A protein surface crowded with carboxylates is awkward to recognize. Each buried carboxylate gives up water and needs a polar partner in return, while the hydrocarbon between them calls for nonpolar contact. A largely helical site on a bacterial carrier domain-containing protein posed this problem for an antibody Fv. All structures and binding effects described here were computed, not measured in a laboratory.

Target: MTDAQKTAALEIMDLFKQAIWEVDQKQLDDLELNHQISSLGIDSVAMLEVIGFLEDELEIHLPDEMLANVKTVGDLAMAVSKVRAAA

Starting Fv: VH: EVQLVESGGGLVQPGGSLRLSCATSGYDIKFGAIHWVRQAPGKGLEWVASINKLDGKTNYNQRFKGRFTISLDKSKRTAYLQMNSLRAEDTAVYYCASGYMRALAYWGQGTLVTVSS VL: DIQMTQSPSSLSASVGDRVTITCRASQSLYRYGRNRLHWYQQKPGKAPKVLISYATTLQSGVPSRFSGSGSGTDFTLTISSLQPEDFATYYCQHSFSSRRTFGQGTKVEIK

Structure prediction before any mutation:
């Protein structure tokens, strides 16, 4: 990761934390890019709403096949970066 | 506090060109797009175009494609709408707007464009 | 593009009446738990103001007499007890795609 890529990824992680708060009222103060999304205590329905929040705030679309490859918070941030670069 | 201020409206003859500006200030949201929405006298709201603030991706209402171009100068925090080949039916108040939670929550006061001989 | 059709185009009602405005989308606006449908109020000479986001979420500072309902393609804005300050034009708008079309508007007039 370049410094610019890391900075962009940290900004997406902050938006992801905001999304989780807005959707599930869960505050994640210690989130790191290497954390597994499956371990955050957010059920799959709520997580889809969180993804929708991200799409809405960023005004992008994340294809389902791209989301299927996302395991960590950092993977999600990179998926967002790929969609923005391809546009 | 978020503010959007449109400028650049005025009287222009058919076939002419005009560039509108949308200056933003106090804006806390880093992401999303700036939108142009117009309203002809006595008519409803019509979405015109958008530009994403981070990557510059543009989207256009197909009715205006080829005549209108949206752009963004990040350093001036200003979006532009270049309008070419103007027609009488382009007479409208032009608003810029910005989203929050996908809704267009922030609006300017609008700038009037009159296309008349 | 997604077409947004509002009904009625105008209505007259008395203070205290229940007012219902409908909005139909040409395709579903549902994605990931939310309907990307928003309601706006516009008074003469003013910019539009968001009343309701995501079909049902009341914006801060909007009176509780306003409510939204519906899902998929069919949505309703309700004013439970019309007040004189509710005299305005109301618009629905989708944000399901980047091309964010508006409904035609519904003008509400006080009798």
């Amino acid at each position: 990761m370049t410094d610019a890529q890391k900075t962009a990824a940290l900004e997406i992680m902050d938006l992801f934390k905001q999304a989780i708060w807005e959707v599930d009222q869960k505050q994640l103060d210690d989130l790191e890019l290497n954390h597994q999304i499956s371990s955050l205590g957010i059920d799959s329905v709520a997580m889809l709403e969180v993804i929708g929040f991200l799409e809405d705030e960023l005004e992008i679309h994340l294809p389902d096949e791209m989301l299927a490859n996302v395991k960590t918070v950092g993977d999600l941030a990179m998926a967002v970066s790929k969609v923005r670069a391809a546009a | 506090e978020v503010q959007l201020v449109e400028s650049g409206g005025g009287l222009v003859q058919p076939g002419g060109s005009l560039r509108l500006s949308c200056a933003t200030s106090g804006y806390d949201i880093k992401f999303g797009a700036i939108h142009w929405v117009r309203q002809a006298p006595g008519k409803g709201l019509e979405w015109v175009a958008s530009i994403n603030k981070l990557d510059g991706k543009t989207n256009y209402n197909q009715r205006f494609k080829g005549r209108f171009t949206i752009s963004l100068d990040k350093s001036k925090r200003t979006a532009y709408l270049q309008m070419n080949s103007l027609r009488a039916e382009d007479t409208a108040v032009y608003y810029c707007a910005s989203g929050y939670m996908r809704a267009l929550a922030y609006w300017g006061q609008g700038t009037l464009v009159t296309v008349s001989s | 593009d997604i077409q947004m059709t509002q009904s009625p185009s105008s209505l007259s009602a008395s203070v205290g009446d229940r007012v219902t405005i409908t909005c139909r989308a040409s395709q579903s606006l549902y994605r990931y738990g939310r309907n990307r449908l928003h309601w706006y109020q516009q008074k003469p000479g003013k910019a539009p103001k968001v009343l309701i986001s995501y079909a049902t979420t009341l914006q801060s500072g909007v009176p509780s007499r306003f409510s939204g309902s519906g899902s998929g393609t069919d949505f309703t804005l309700t004013i439970s007890s019309l007040q004189p300050e509710d005299f305005a034009t109301y618009y629905c708008q989708h944000s399901f795609s980047s091309r964010r079309t508006f409904g035609q508007g519904t003008k509400v007039e006080i009798k």

Numbering runs sequentially along each chain. Antibody residues are marked heavy or light, and unmarked residues belong to the target.

At the outset, heavy Phe31 in CDR-H1 lay against Glu11, Ile12, Leu15 and Leu58, and heavy Met101 in CDR-H3 against Phe53. Light Tyr32 in CDR-L1 covered Leu48, Ile51, Gly52 and Glu55, while light-chain arginines paired with Glu55, Asp56 and Glu59.

## Methionine at heavy 31

The variant with methionine in place of heavy Phe31 was built from the starting design and was predicted to be the weaker binder. It could not be placed reliably on the target. A flexible thioether may have been a poor substitute for a flat ring on this partly nonpolar patch.

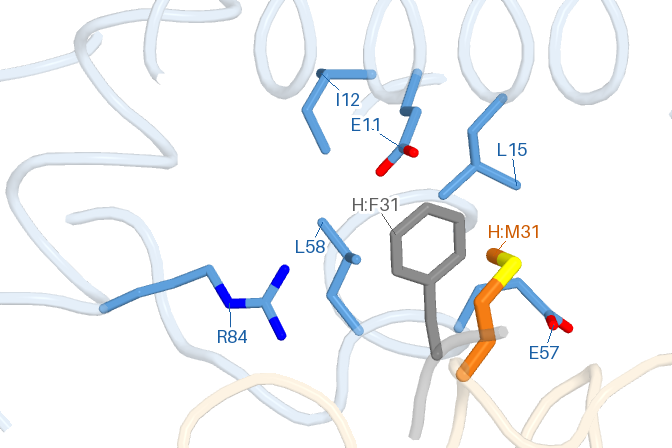
Methionine in place of heavy Phe31, laid onto the earlier pose near Glu11, Ile12, Leu15 and Leu58, with the old side chain gray, the new one orange and target residues blue. Here and below, any dashes link polar atoms that lie close in one sampled model; some don't hold up in repeat predictions, and the text doesn't count them.

## Heavy 101 with light 30 and 99

A variant with arginine in place of heavy Met101, leucine in place of light Tyr30 and serine in place of light Arg99 looked neither better nor worse in predicted binding. The arginine preserved methionine's contact with Phe53 and backbone hydrogen bond to Glu57, and added a salt bridge to Glu22. Light Arg34 also paired with Glu49, while neither mutated light position held a steady contact. The extra ion pairs brought no net gain, and the starting design stayed.

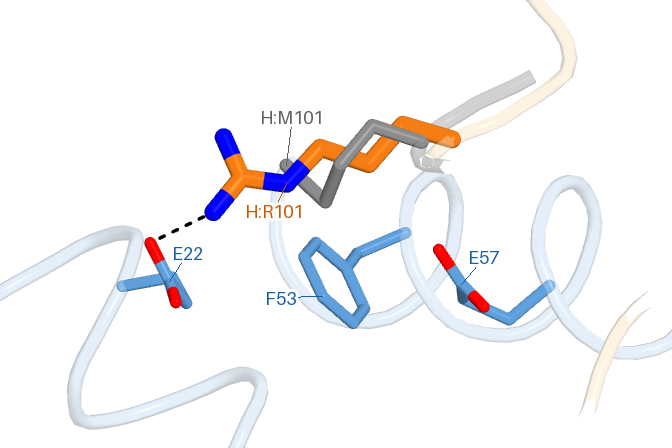
Arginine in place of heavy Met101, beside Glu22, Phe53 and Glu57.

## Heavy 101 with light 32 and 99

With threonine in place of heavy Met101, arginine in place of light Tyr32 and threonine in place of light Arg99, the Fv was predicted to bind far more tightly. Light Arg32 covered the same patch as tyrosine, but replaced a hydrogen bond to Asp64 with salt bridges to both Glu55 and Asp64, and also bonded to the Leu62 backbone. A hydrocarbon stem ending in a cation seemed well suited to a nonpolar patch bordered by acids.

Heavy Thr101 stayed on Phe53 without the backbone bond to Glu57, and light 99 remained away from the target. Credit could not be divided among the mutations, and all three were carried forward as the best design so far.

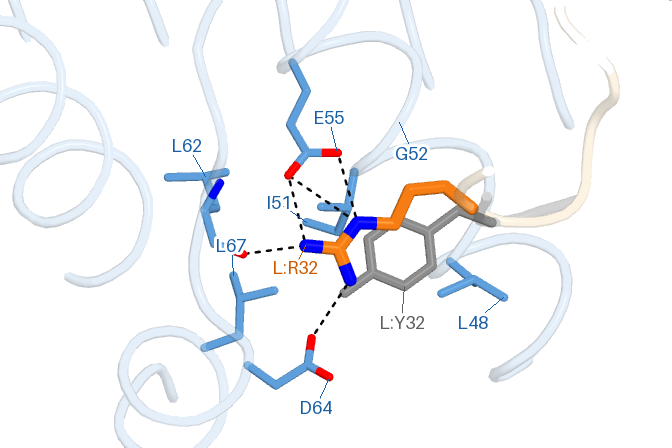
Arginine in place of light Tyr32, among Leu48, Ile51, Glu55, Leu62 and Asp64.

## Isoleucine at light 32

Isoleucine in place of light Arg32, compared with the best design so far, produced far looser predicted binding. No dependable pose emerged. A short, branched hydrocarbon could supply none of arginine's polar bonds, which probably mattered.

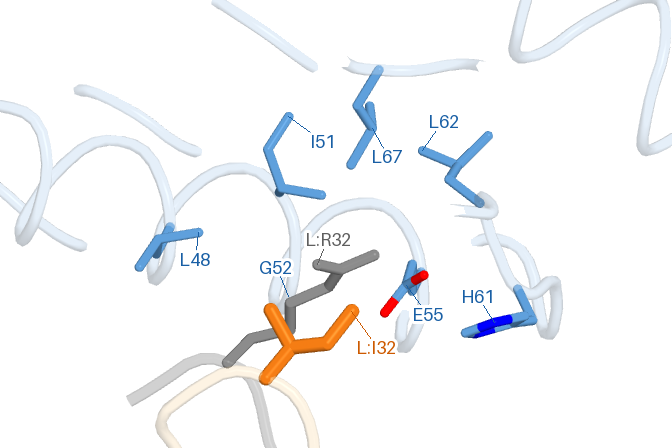
Isoleucine in place of light Arg32, near Leu48, Ile51, Gly52 and Glu55.

## Leucine at heavy 100

Predicted binding with leucine in place of heavy Tyr100 was about the same. Tyrosine had rested on Gln18, whereas leucine only grazed Gln18, Glu22, Phe53 and Glu57. The ring apparently contributed little in this setting, and the mutation was not adopted.

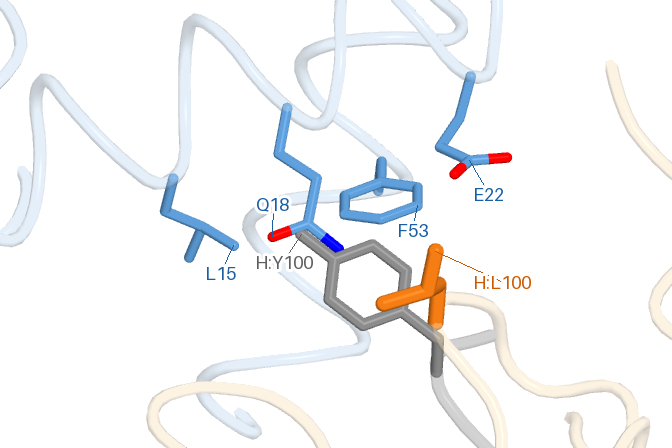
Leucine in place of heavy Tyr100, near Gln18, Glu22 and Phe53.

## Lysine at heavy 100

The variant with lysine in place of heavy Tyr100 was predicted to be much the stronger binder, and became the best design so far. Packing on Gln18 gave way to a backbone hydrogen bond with it, and heavy Arg102 gained a salt bridge to Asp56. The lysine formed no ion pair itself, and these modest changes did not fully explain so large a gain.

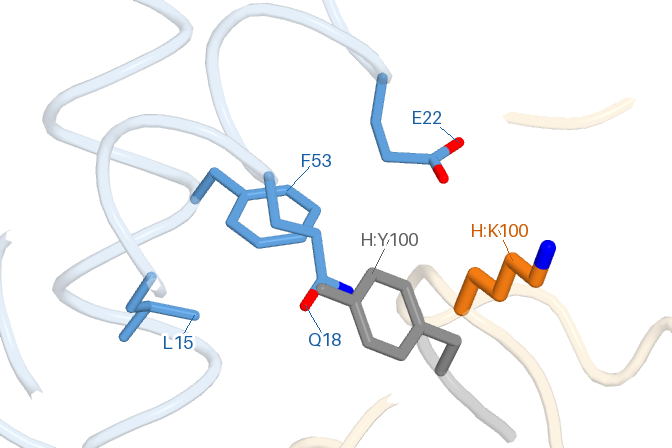
Lysine in place of heavy Tyr100, near Leu15, Gln18, Glu22 and Phe53.

## Arginine at heavy 57

With arginine in place of heavy Lys57, the variant looked no better and no worse in predicted binding. Lysine had simply lain against Glu59; arginine added a salt bridge to it and a hydrogen bond to the Leu58 backbone. Heavy Arg102, however, lost its bond to the Asp56 backbone. Gains and losses may have cancelled, and lysine was retained.

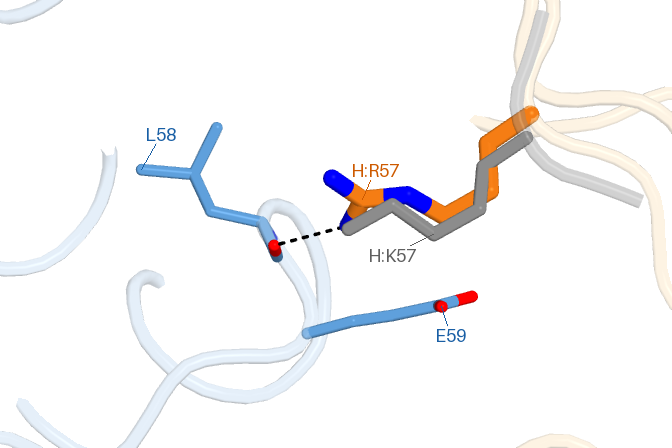
Arginine in place of heavy Lys57, beside Leu58 and Glu59.

## Valine at light 34

With valine in place of light Arg34, the Fv was expected to bind more loosely. Valine still touched Glu49 but could not form arginine's salt bridge, probably leaving that carboxylate less well compensated.

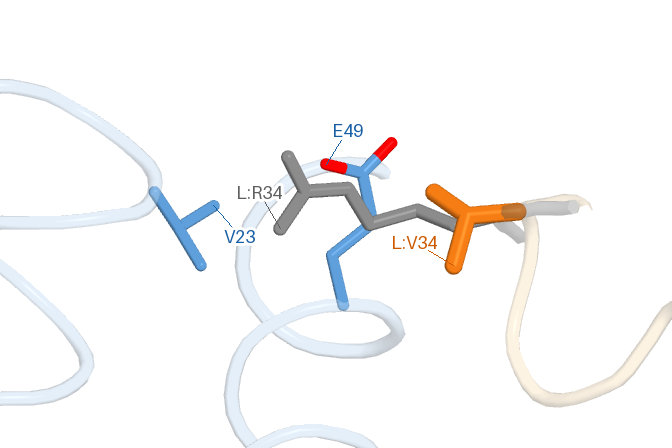
Valine in place of light Arg34, near Val23 and Glu49.

## Heavy 57 and 100 with light 96

Arginine in place of heavy Lys57, tyrosine in place of heavy Lys100 and tyrosine in place of light Phe96 together produced looser predicted binding. Heavy Arg57 again bonded to Leu58 and Glu59, and light 96 had no lasting contact. Heavy Tyr100 made only glancing contacts, and both the backbone bond to Gln18 and the salt bridge from heavy Arg102 to Asp56 disappeared. Given the earlier single mutations, losing lysine at heavy 100 was the likeliest cause.

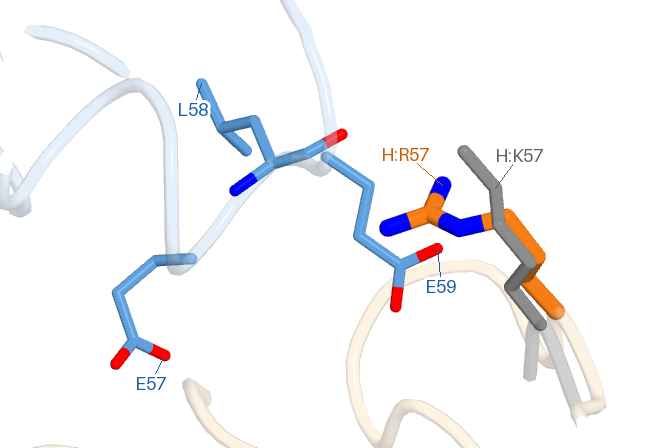
Arginine in place of heavy Lys57, with Glu57, Leu58 and Glu59.

## Heavy 29 and 102 with light 32

Predicted binding with glutamine in place of heavy Ile29, asparagine in place of heavy Arg102 and leucine in place of light Arg32 was weaker. The glutamine made a new hydrogen bond to Gln18, but the asparagine gave up arginine's bonds to Asp56. The leucine covered the nonpolar patch without bonding to Glu55, Leu62 or Asp64. Either arginine's loss, or both, could have been responsible.

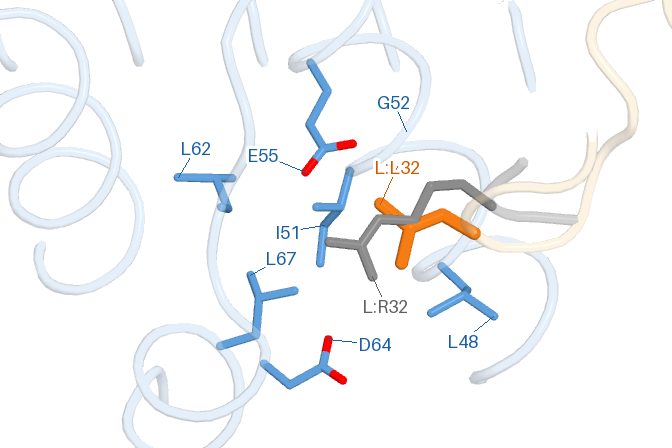
Leucine in place of light Arg32, among Leu48, Ile51, Glu55 and Asp64.

## Heavy 31 and 54 with light 36

A variant with tryptophan in place of heavy Phe31, threonine in place of heavy Leu54 and threonine in place of light Arg36 was predicted to be by far the weaker binder. Its position on the target was uncertain. The mutations had enlarged the ring on Leu15, shortened a side chain touching Glu11 and removed a salt bridge to Asp56, and their effects could not be separated.

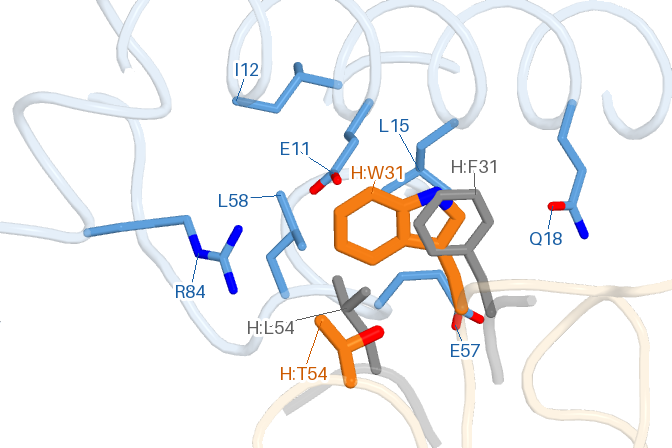
Tryptophan in place of heavy Phe31 and threonine in place of heavy Leu54, near Glu11, Leu15 and Gln18.

## Glutamine at light 32

With glutamine in place of light Arg32, the variant looked like a much worse binder in the prediction. As with isoleucine, no convincing pose was found. An amide can donate hydrogen bonds, but it is neutral and has less reach, suggesting that polarity alone could not replace arginine between Glu55 and Asp64.

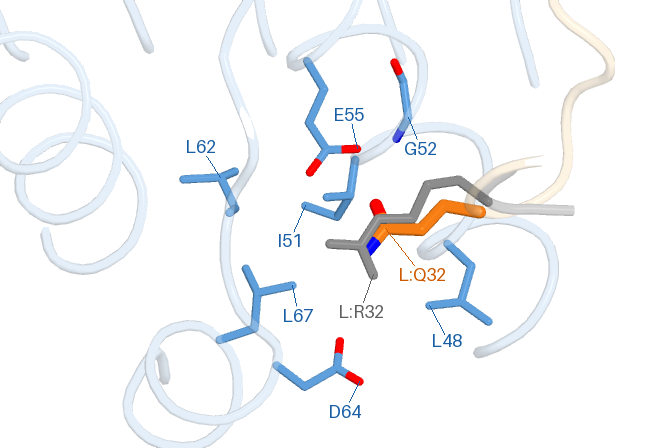
Glutamine in place of light Arg32, near Glu55, Leu62 and Asp64.

## Tyrosine at heavy 102

With tyrosine in place of heavy Arg102, the Fv was expected to bind more loosely. The ring lay against Asp56 and Glu57, but the salt bridge and the hydrogen bond to the Asp56 backbone were gone. Covering acids with a bulky, uncharged group may have cost more than the packing returned.

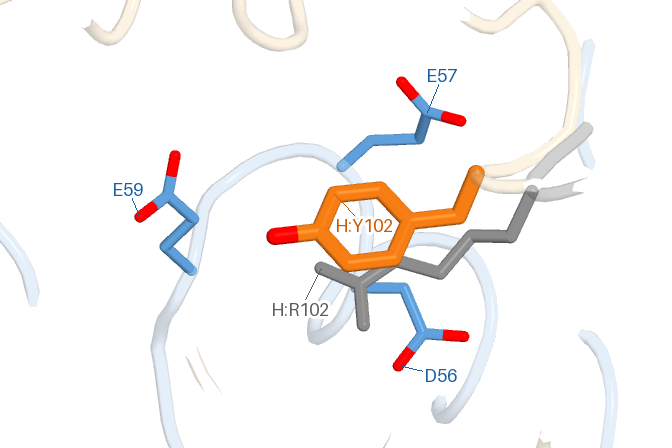
Tyrosine in place of heavy Arg102, near Asp56, Glu57 and Glu59.

## Heavy 100, 102 and 103

Tyrosine in place of heavy Lys100, glycine in place of heavy Arg102 and isoleucine in place of heavy Ala103 together produced tighter predicted binding. Neither the glycine nor the isoleucine steadily touched the target, so arginine's bonds to Asp56 were lost. Yet heavy Tyr100 now packed across Gln18, Glu22 and Phe53, and heavy Thr101 left Glu22 to settle against Asp56 and Glu57, with a backbone hydrogen bond to the latter.

Glycine's small size and flexibility may have let the loop seat differently, although no variant isolated that effect. All three mutations entered the best design so far.

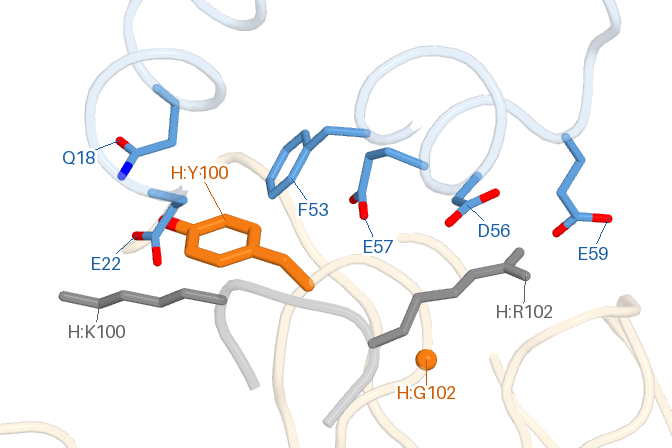
Tyrosine in place of heavy Lys100 and glycine in place of heavy Arg102, near Gln18, Glu22, Phe53, Asp56 and Glu57.

## Revisiting heavy 101, light 32 and light 99

Predicted binding with methionine in place of heavy Thr101, tyrosine in place of light Arg32 and arginine in place of light Thr99 was far weaker. These were the starting residues. Tyrosine kept the packing and hydrogen-bonded to Leu62 and Asp64, but lacked both salt bridges. Methionine stayed on Phe53 but no longer packed against Asp56 and Glu57, and light 99 still made no steady contact. Heavy Tyr100 also left Phe53. The earlier trio thus mattered with the remodelled loop too.

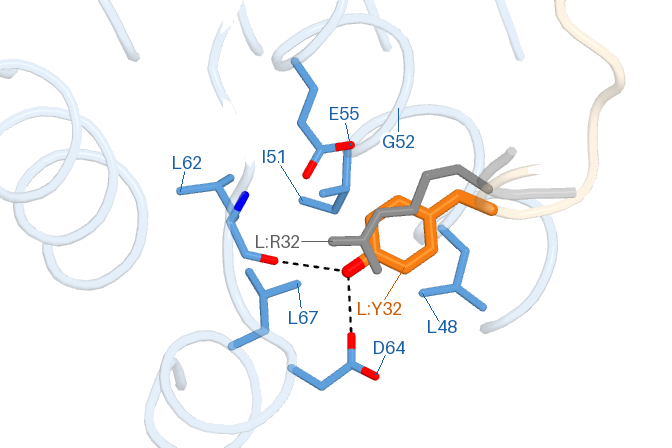
Tyrosine in place of light Arg32, among Leu48, Ile51, Glu55, Leu62 and Asp64.

## Arginine at heavy 100

The variant with arginine in place of heavy Tyr100 was predicted to be the weaker binder. Arginine hydrogen-bonded to Gln18 and touched Glu57, but abandoned Glu22 and Phe53 and formed no salt bridge. In this version of the loop, the ring's packing seemed worth more than a positive charge.

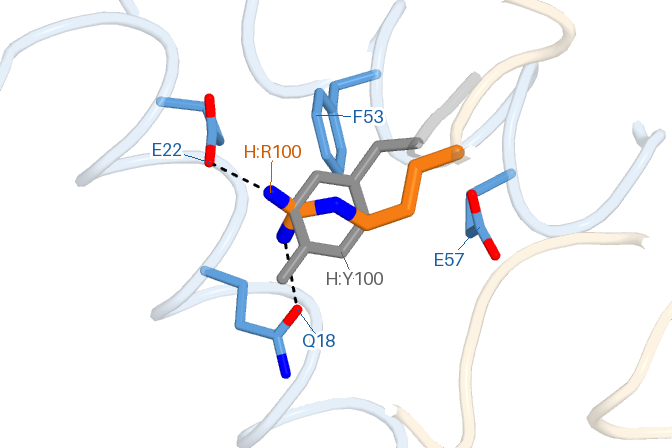
Arginine in place of heavy Tyr100, near Gln18, Glu22, Phe53 and Glu57.

## Heavy 54, 57 and 100

A variant with alanine in place of heavy Leu54, aspartate in place of heavy Lys57 and glutamate in place of heavy Tyr100 looked far worse in predicted binding. The pose shifted. The alanine lost contact with Glu11, the aspartate moved from Glu59 to Ala87, and the glutamate merely brushed Glu57. Repulsion between the new carboxylates and the acidic site was a plausible contributor, alongside the lost packing.

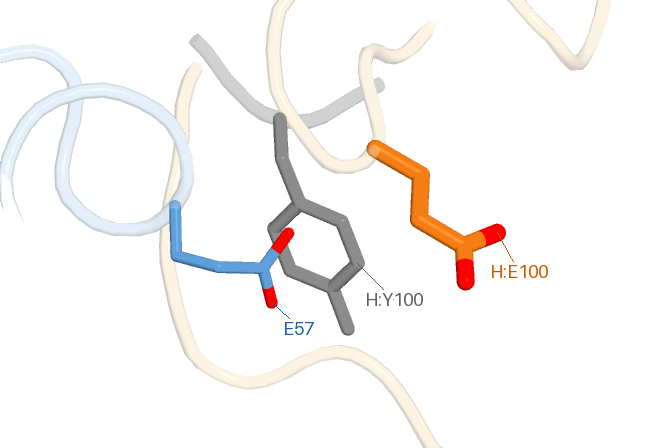
Glutamate in place of heavy Tyr100 near Glu57, with the old binder laid onto the new pose.

## Heavy 33 and 100 with light 98

With isoleucine in place of heavy Ala33, isoleucine in place of heavy Tyr100 and methionine in place of light Ser98, the Fv was expected to bind more loosely. Heavy Ile33 and light Met98 pressed against Glu59, where the smaller residues had scarcely met the target. Heavy Ile100 kept Glu22 and Phe53 but traded Gln18 for Glu57, against which heavy Thr101 stopped packing. Glu59 also gained polar partners, so the contacts offered no clear explanation.

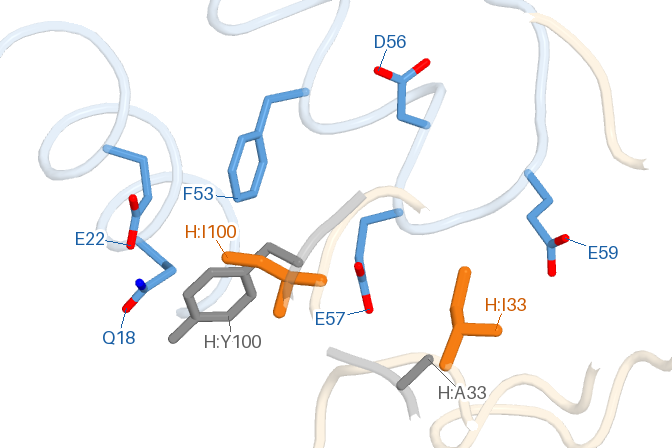
Isoleucine in place of both heavy Tyr100 and heavy Ala33, near Gln18, Glu22, Phe53, Glu57 and Glu59.

The best design overall carried heavy Thr101, Gly102 and Ile103 with light Arg32 and Thr99, and had returned to tyrosine at heavy 100. It was predicted to bind far more strongly than the starting Fv, with a confidently modelled interface.

Final Fv: VH: EVQLVESGGGLVQPGGSLRLSCATSGYDIKFGAIHWVRQAPGKGLEWVASINKLDGKTNYNQRFKGRFTISLDKSKRTAYLQMNSLRAEDTAVYYCASGYTGILAYWGQGTLVTVSS VL: DIQMTQSPSSLSASVGDRVTITCRASQSLYRRGRNRLHWYQQKPGKAPKVLISYATTLQSGVPSRFSGSGSGTDFTLTISSLQPEDFATYYCQHSFSSTRTFGQGTKVEIK

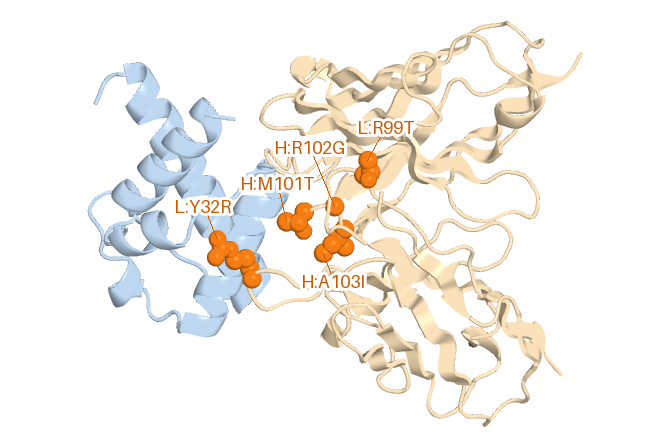
The final complex, with the target pale blue, the binder pale orange and side chains that differ from the start as orange spheres.

## What the target asked of a binder

The predictions favored, most clearly, arginine at light 32, with its stem over Leu48, Ile51 and Gly52 and its charge shared between Glu55 and Asp64. Every variant that replaced it fared worse. Arginine was also preferred to valine at light 34, beside Glu49, while light Arg31 and Arg36 paired with Asp56.

On the heavy chain, they favored phenylalanine at 31 against Leu15, and a CDR-H3 with Tyr100 across Gln18, Glu22 and Phe53 and Thr101 against Asp56 and Glu57, followed by Gly102 and Ile103. The loop was best judged as a unit, since lysine had been preferred at heavy 100 while heavy 102 was arginine.

The predictions argued against neutral residues at light 32, methionine at heavy 31, tyrosine at heavy 102 and, less certainly, new carboxylates facing the site. Additional salt bridges from heavy 57 or 101 came with no net benefit, so positive charge appeared useful at particular positions rather than everywhere on this acidic surface.